Sequence edits to a nanobody against a lipoyl-binding domain-containing protein

The target was a lipoyl-binding domain-containing protein.

Target sequence: MSIKAPMAGKIITVLVQEGEKVELNQPVLVLEAMKMENDIVAQQDGTVKNILVKEGQMVKAGEELAEIA

Starting nanobody, numbered sequentially along the chain: EVQLVESGGGVVQPGGSLRLSCAASGFTFSMAFMYWYRQAAGIERELIASITRRGNTGYVDSVKGRFTISRDNSENTMYLQMNSLRAEDTGLYYCAARNVSGGGIISPSSLYWGQGTLVTVSS

Predicted complex (target, then binder):
């Protein structure tokens, strides 16, 4: 499953690493949009297969951020 | 009122061990995602360890194998066992909590911090 940016913004923090086990609703990334920080959370249990962004990166709505399997 | 209070910091020689505690109140501890951060002088605060609601753990490479995060939901306390300490481990250690409401892919950040406990590793 792909985690995609729900809006344009800046990646402030990556909270997990590739290979890490994650659970439903676990924060994976922090996205700054409109001067507010927002947690992007996992939508399922799984393992982080890929992290496609890094801290400081600007992203657009719909941009793929991470893959959970 | 949310409170996180770290303790257990101190001065230790290289190769030594310390156990940090983070006592929590003012929120449902068992539902929070918990974290340890550290901040060395002149450096931004960095995430070093995490523990989920179900006890799954994550570590940055620099502490993997030496540090162990754990939580005791009955005591509303998170711990960091630090072994094989090195001079570069010196810094302020902060616990942090993220409360996440369910339902959506995005949640406004609800991040709480402790005041920090100082760890000094010196010969």
């Amino acid at each position: 499953m792909s985690i995609k940016a729900p809006m344009a913004g800046k990646i402030i923090t990556v909270l997990v690493q590739e290979g890490e086990k994650v659970e439903l609703n676990q924060p994976v990334l922090v996205l700054e949009a409109m001067k507010m920080e927002n947690d992007i959370v996992a939508q399922q249990d799984g393992t982080v297969k890929n992290i496609l962004v890094k801290e400081g990166q600007m992203v657009k709505a719909g941009e793929e951020l991470a893959e959970i399997a | 009122e949310v409170q996180l209070v770290e303790s257990g910091g101190g001065v230790v020689q290289p190769g030594g061990s310390l156990r940090l505690s983070c006592a929590a109140s003012g929120f449902t501890f068992s539902m929070a995602f918990m974290y340890w951060y550290r901040q060395a002088a002149g450096i931004e605060r960095e995430l070093i360890a995490s523990i989920t609601r179900r006890g799954n753990t994550g570590y940055v490479d620099s502490v993997k194998g030496r540090f162990t995060i754990s939580r005791d939901n009955s005591e509303n306390t998170m711990y960091l066992q630090m072994n094989s300490l090195r001079a570069e481990d010196t810094g302020l250690y902060y616990c942090a909590a993220r409360n996440v409401s369910g339902g959506g892919i995005i949640s406004p950040s609800s991040l709480y911090w402790g005041q920090g406990t100082l760890v000094t590793v010196s010969s």

All structures were computed models, and all binding outcomes were predicted from them, not measured.

The first mutant carried I105P in CDR3, and its predicted binding was stronger. Like isoleucine, P105 formed a main-chain hydrogen bond with target strand residue V41 and rested against target Q43. These unchanged contacts did not explain the gain, although proline may have stiffened the loop in a suitable shape. This mutant became the current lead.

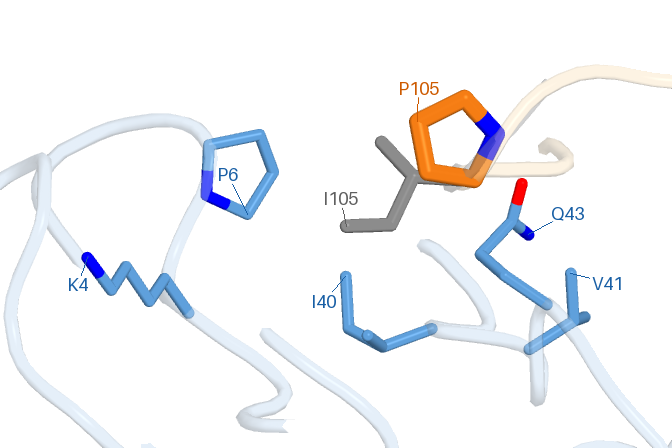
I105P beside target I40, V41 and Q43, with the old side chain in gray, the new one in orange and target residues in blue. Each close-up shows one of several predicted models, with close polar atoms joined by dashes; some don't hold up in repeat predictions, and the text doesn't count them.

With R98P+G104S+S107Y in CDR3, predicted affinity decreased sharply. In the current lead, R98 lay against target L15 and P27 and formed a salt bridge with D39, S107 paired with the D39 backbone, and G104 only grazed the target. The mutant could not be placed reliably and was dropped. Losing the salt bridge was one plausible cause, but no edit was isolated.

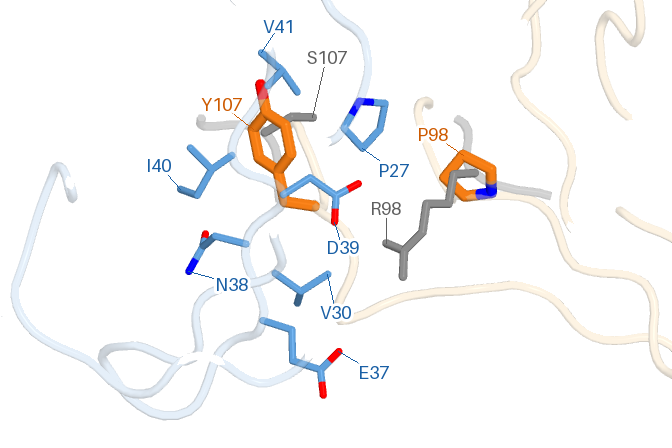
R98P+S107Y, overlaid on the earlier pose, near target P27, V30 and D39.

N56R+P105Y+S107G made predicted binding much weaker and was not kept. In CDR2, N56 had contacted target K21 and hydrogen-bonded to E23, whereas arginine only brushed that region. Y105 and G107 preserved the backbone bonds to target V41 and D39. Binder R54 gained a salt bridge with target E23, but binder V100 lost contact with target P27. Removing a proline and adding a glycine may also have loosened CDR3.

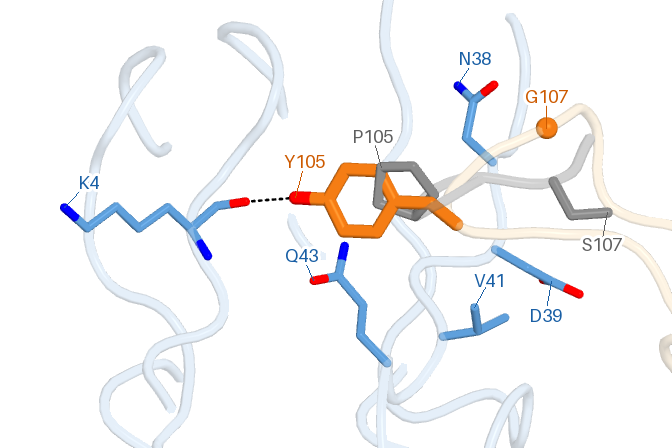
P105Y+S107G with target D39, V41 and Q43.

The mutant S50Y+N56K+I106N caused the modelled interface to deteriorate severely. S50 in CDR2 had sat at the edge of target E20, N56 had engaged target K21 and E23, and I106 in CDR3 had leaned on target I40. No dependable binding mode emerged, and the edits were discarded. A polar asparagine probably suited I40 poorly, and lysine may have been repelled by K21.

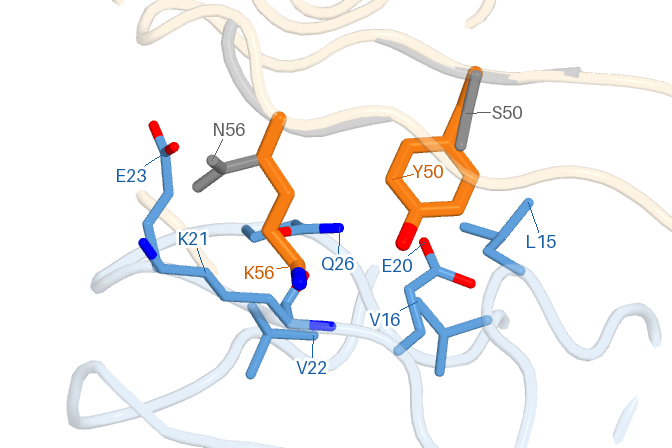
S50Y+N56K, superimposed on the earlier pose, near target E20, K21 and E23.

For T52Y+N56Y+S107T, predicted binding was far weaker, so the current lead stood. Both T52 and N56 in CDR2 had hydrogen-bonded to target E23, and T52 had also touched Q26. Two tyrosines may have been too large for this polar patch. Because the mutant's placement was uncertain, the fate of the backbone bond between binder position 107 and target D39 was unknown.

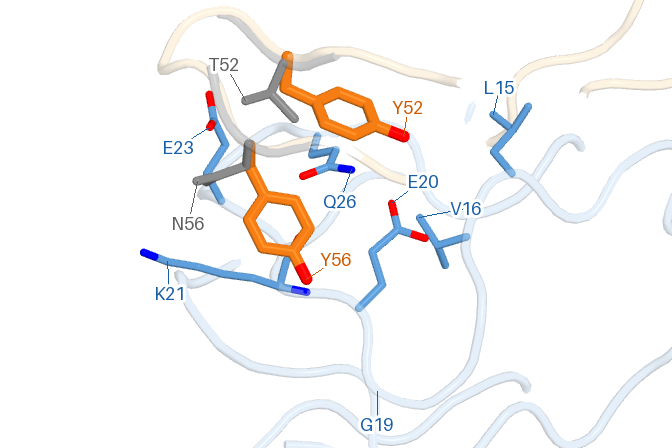
T52Y+N56Y, overlaid on the earlier pose, with target K21, E23 and Q26.

F33T+T57Y+P105L greatly decreased predicted affinity and was set aside. The ring of F33 in CDR1 had spanned target loop residues E23, N25, Q26 and P27, a surface that threonine was unlikely to cover. T57 in CDR2 had scarcely reached target E20, while P105 had bonded to the target V41 backbone. The model gave no reliable arrangement from which to separate these effects.

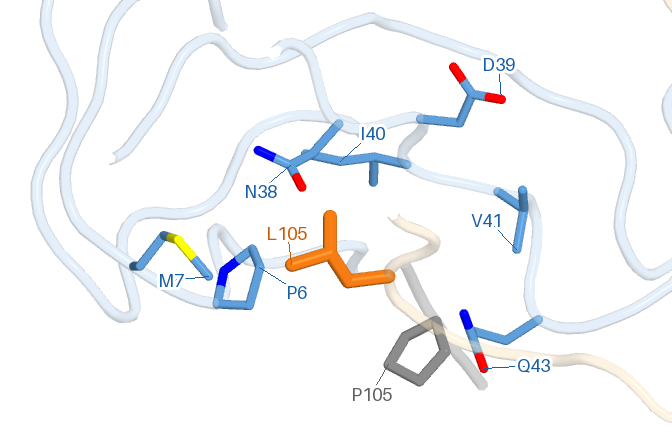
P105L near target I40, V41 and Q43.

The single edit R53Y in CDR2 left predicted binding much weaker and was rejected. R53 had only skimmed target E23 and N25, yet the tyrosine mutant had no well-defined position on the target. Direct contacts did not account for so large an effect. A flexible, positive side chain may have suited the surroundings of acidic E23 better than a neutral ring.

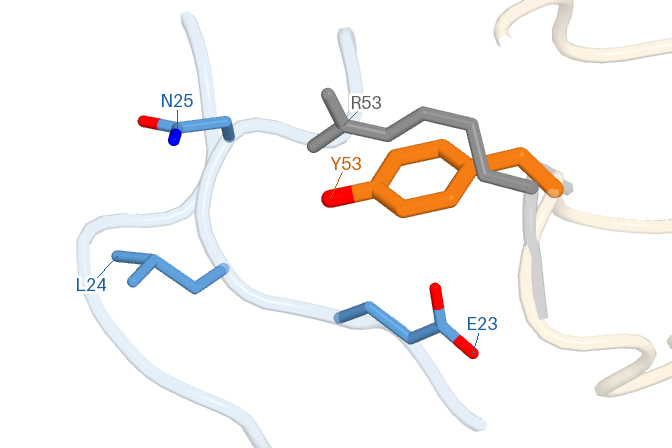
R53Y beside target E23, L24 and N25.

When T52Y+G58K+R98E was introduced, the modelled interface deteriorated greatly, and the current lead was retained. T52 had hydrogen-bonded to target E23, G58 in CDR2 had lain marginally against target E20, and R98 had paired with target D39. The new contacts could not be assigned with confidence. Charge reversal at 98 would be expected to turn attraction to D39 into repulsion, although the added bulk in CDR2 could also have contributed.

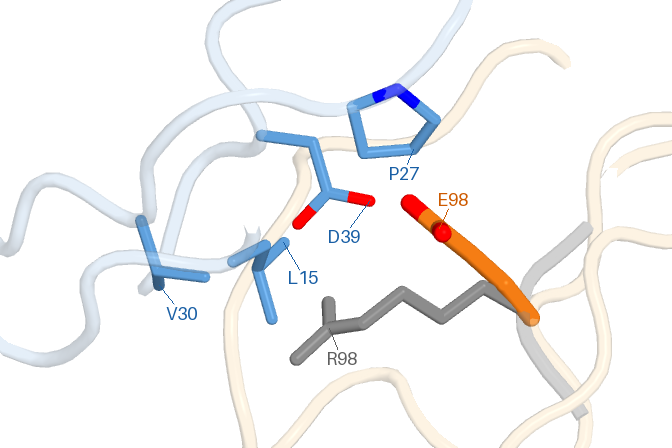
R98E, placed on the earlier pose, with target L15, P27, V30 and D39.

T57K+P105H+I106F gave far weaker predicted binding and was not carried forward. K57 made no lasting contact, and H105 kept the contacts of proline with target V41 and Q43. F106 reached beyond target I40 to P6, M7, L31 and N38. At target E23, binder R53 gained a backbone hydrogen bond while N56 lost its hydrogen bond. The contacts did not explain the large loss, but wider packing at 106 was evidently not enough in this combination.

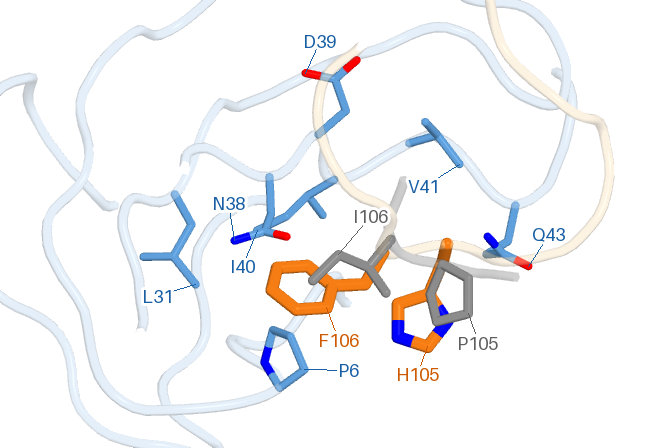
P105H+I106F among target P6, L31, N38, I40, V41 and Q43.

With F33S+T52N+R54K, predicted affinity decreased steeply, and the mutant was dropped. All three original residues had touched target E23, and R54 in CDR2 had also formed a salt bridge with target D45. No trustworthy complex was obtained. Since lysine preserved the charge, loss of the F33 ring was a plausible cause, though it was not tested alone.

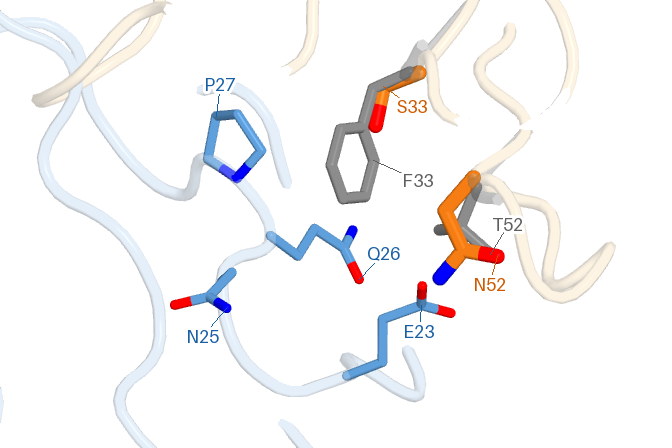
F33S+T52N, overlaid on the earlier pose, near target E23, N25, Q26 and P27.

The combination F33I+R54E+P105V made predicted binding much weaker and was also dropped. Its orientation on the target was unresolved. Isoleucine kept position 33 hydrophobic but lacked the flat face that had covered target N25, Q26 and P27. Glutamate at 54 probably faced repulsion from target E23 and D45, and valine removed the proline constraint opposite target V41.

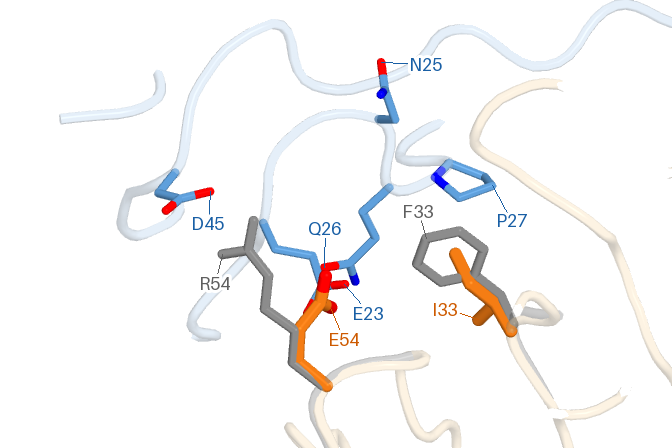
F33I+R54E, superimposed on the earlier pose, with target E23, Q26, P27 and D45.

For T52S+I106M+S107A, predicted affinity increased. S52 kept the hydrogen bond to target E23 but no longer touched Q26, and A107 kept the backbone bond to target D39. Whereas I106 had rested only on target I40 in the current lead, M106 also reached P6, M7 and N38, suggesting that its flexible chain fitted this largely nonpolar patch. Binder P108 gained contact with target M36, and at target E23 a backbone hydrogen bond with R54 appeared as the bond from N56 was lost. The mutant became the current lead with all three edits.

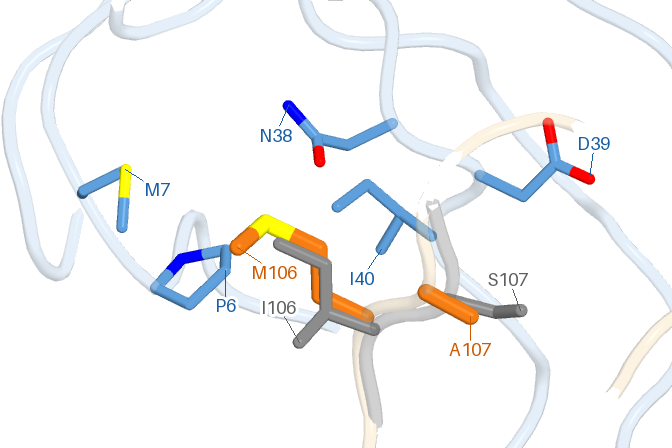
I106M+S107A with target P6, M7, N38, D39 and I40.

N56E alone weakened predicted binding, so asparagine was retained. Glutamate still lay against target K21 but formed no salt bridge with it, while binder R54 gained one with target E23. These contacts did not explain the loss. An added negative charge may have been unfavorable near acidic target E20 and E23.

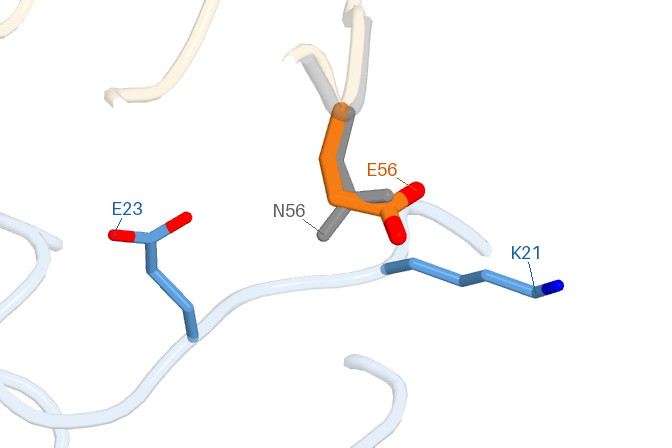
N56E beside target K21 and E23.

After the reversion A107S, predicted affinity was essentially unchanged. Both residues bonded to target D39 through the main chain, so the serine hydroxyl appeared to matter little. This suggested that the earlier gain had come from position 52, position 106 or both. The current lead kept A107.

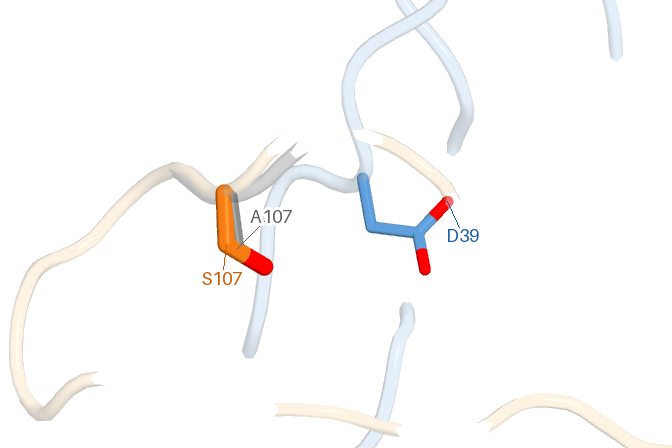
A107S next to target D39.

With S52T+R53K+M106I, the modelled interface deteriorated markedly, and the edits were not adopted. T52 still hydrogen-bonded to target E23, which K53 only brushed. I106 touched target P6, N38 and I40 but not M7. Binder P108 lost target M36, although G104 gained a backbone hydrogen bond to target Q43. Reduced packing against the two target methionines may have contributed, but the three edits were not separated.

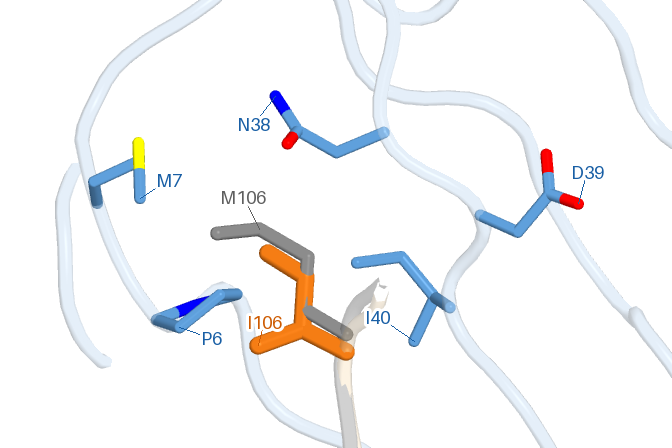
M106I near target P6, M7, N38 and I40.

R53K+N99L+L111A produced stronger predicted binding and became the current lead. K53 settled against target E23, which arginine had hardly reached. CDR3 positions 99 and 111 had no persistent target contact before or after, so any effect of theirs was probably indirect. Binder Y35 and V100 gained packing against target L15 and V41, respectively, and G104 gained a backbone hydrogen bond to target Q43. R53K had also appeared in a mutant with much weaker predicted binding and could not be credited alone.

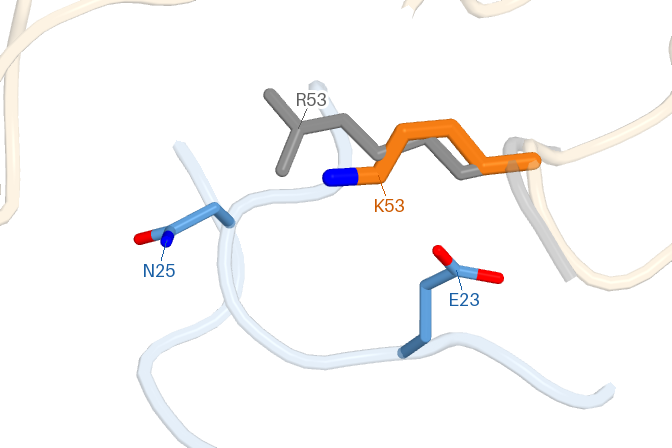
R53K beside target E23 and N25.

The edit S110K in CDR3 left predicted binding about the same. Neither serine nor lysine held a stable contact with the target, which probably explained why the added length and charge were tolerated. The current lead kept S110.

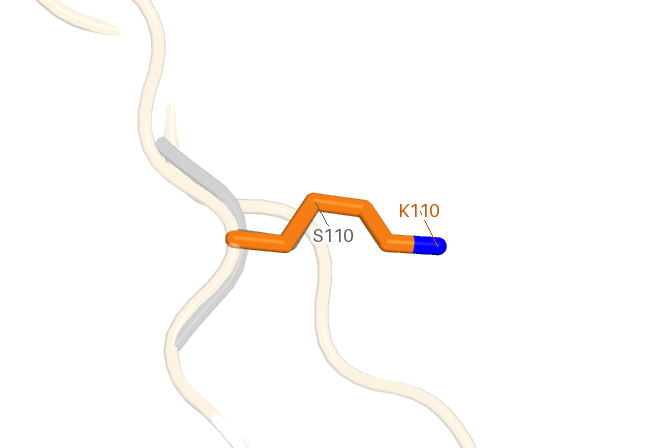
S110K, with no target residue close enough to be drawn.

The best design overall carried T52S+R53K+N99L+I105P+I106M+S107A+L111A. Its predicted binding was far stronger than that of the starting nanobody, and its interface was modelled with confidence.

Final sequence: EVQLVESGGGVVQPGGSLRLSCAASGFTFSMAFMYWYRQAAGIERELIASISKRGNTGYVDSVKGRFTISRDNSENTMYLQMNSLRAEDTGLYYCAARLVSGGGPMAPSSAYWGQGTLVTVSS

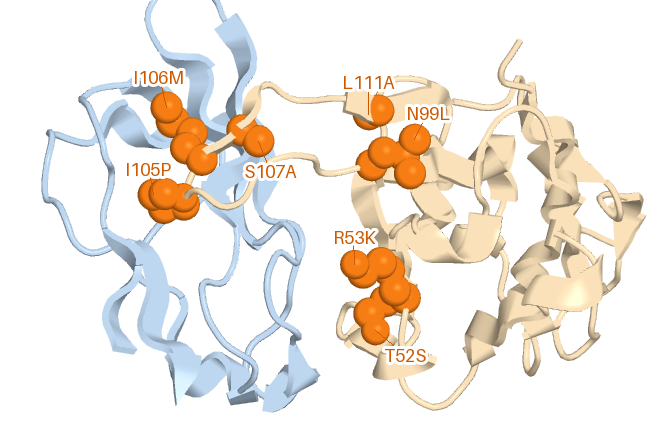
The whole final complex, with the target in pale blue, the binder in pale orange and side chains that differ from the start as orange spheres.

Taken together, the predictions favored a CDR3 that ran along the target strand from E37 to V41, held by main-chain bonds from binder positions 105, 107 and 109, with further hydrogen bonds from S109. They favored proline at 105, a small alanine or serine at 107, and a flexible hydrophobic methionine at 106 facing target P6, M7 and I40. Every improved design retained aromatic F33 over the target loop around Q26, along with R98 and R54 paired with target D39 and D45, although these positions and 106 were only edited in combinations. Around target E23, the preferred side chains were a small hydrogen-bonding one at 52, positive ones at 53 and 54, and neutral asparagine at 56. The predictions argued directly against tyrosine at 53 and glutamate at 56. Less directly, they argued against crowding CDR2 with aromatic rings, shrinking F33, making position 106 polar, or reversing the charge of either salt-bridging arginine.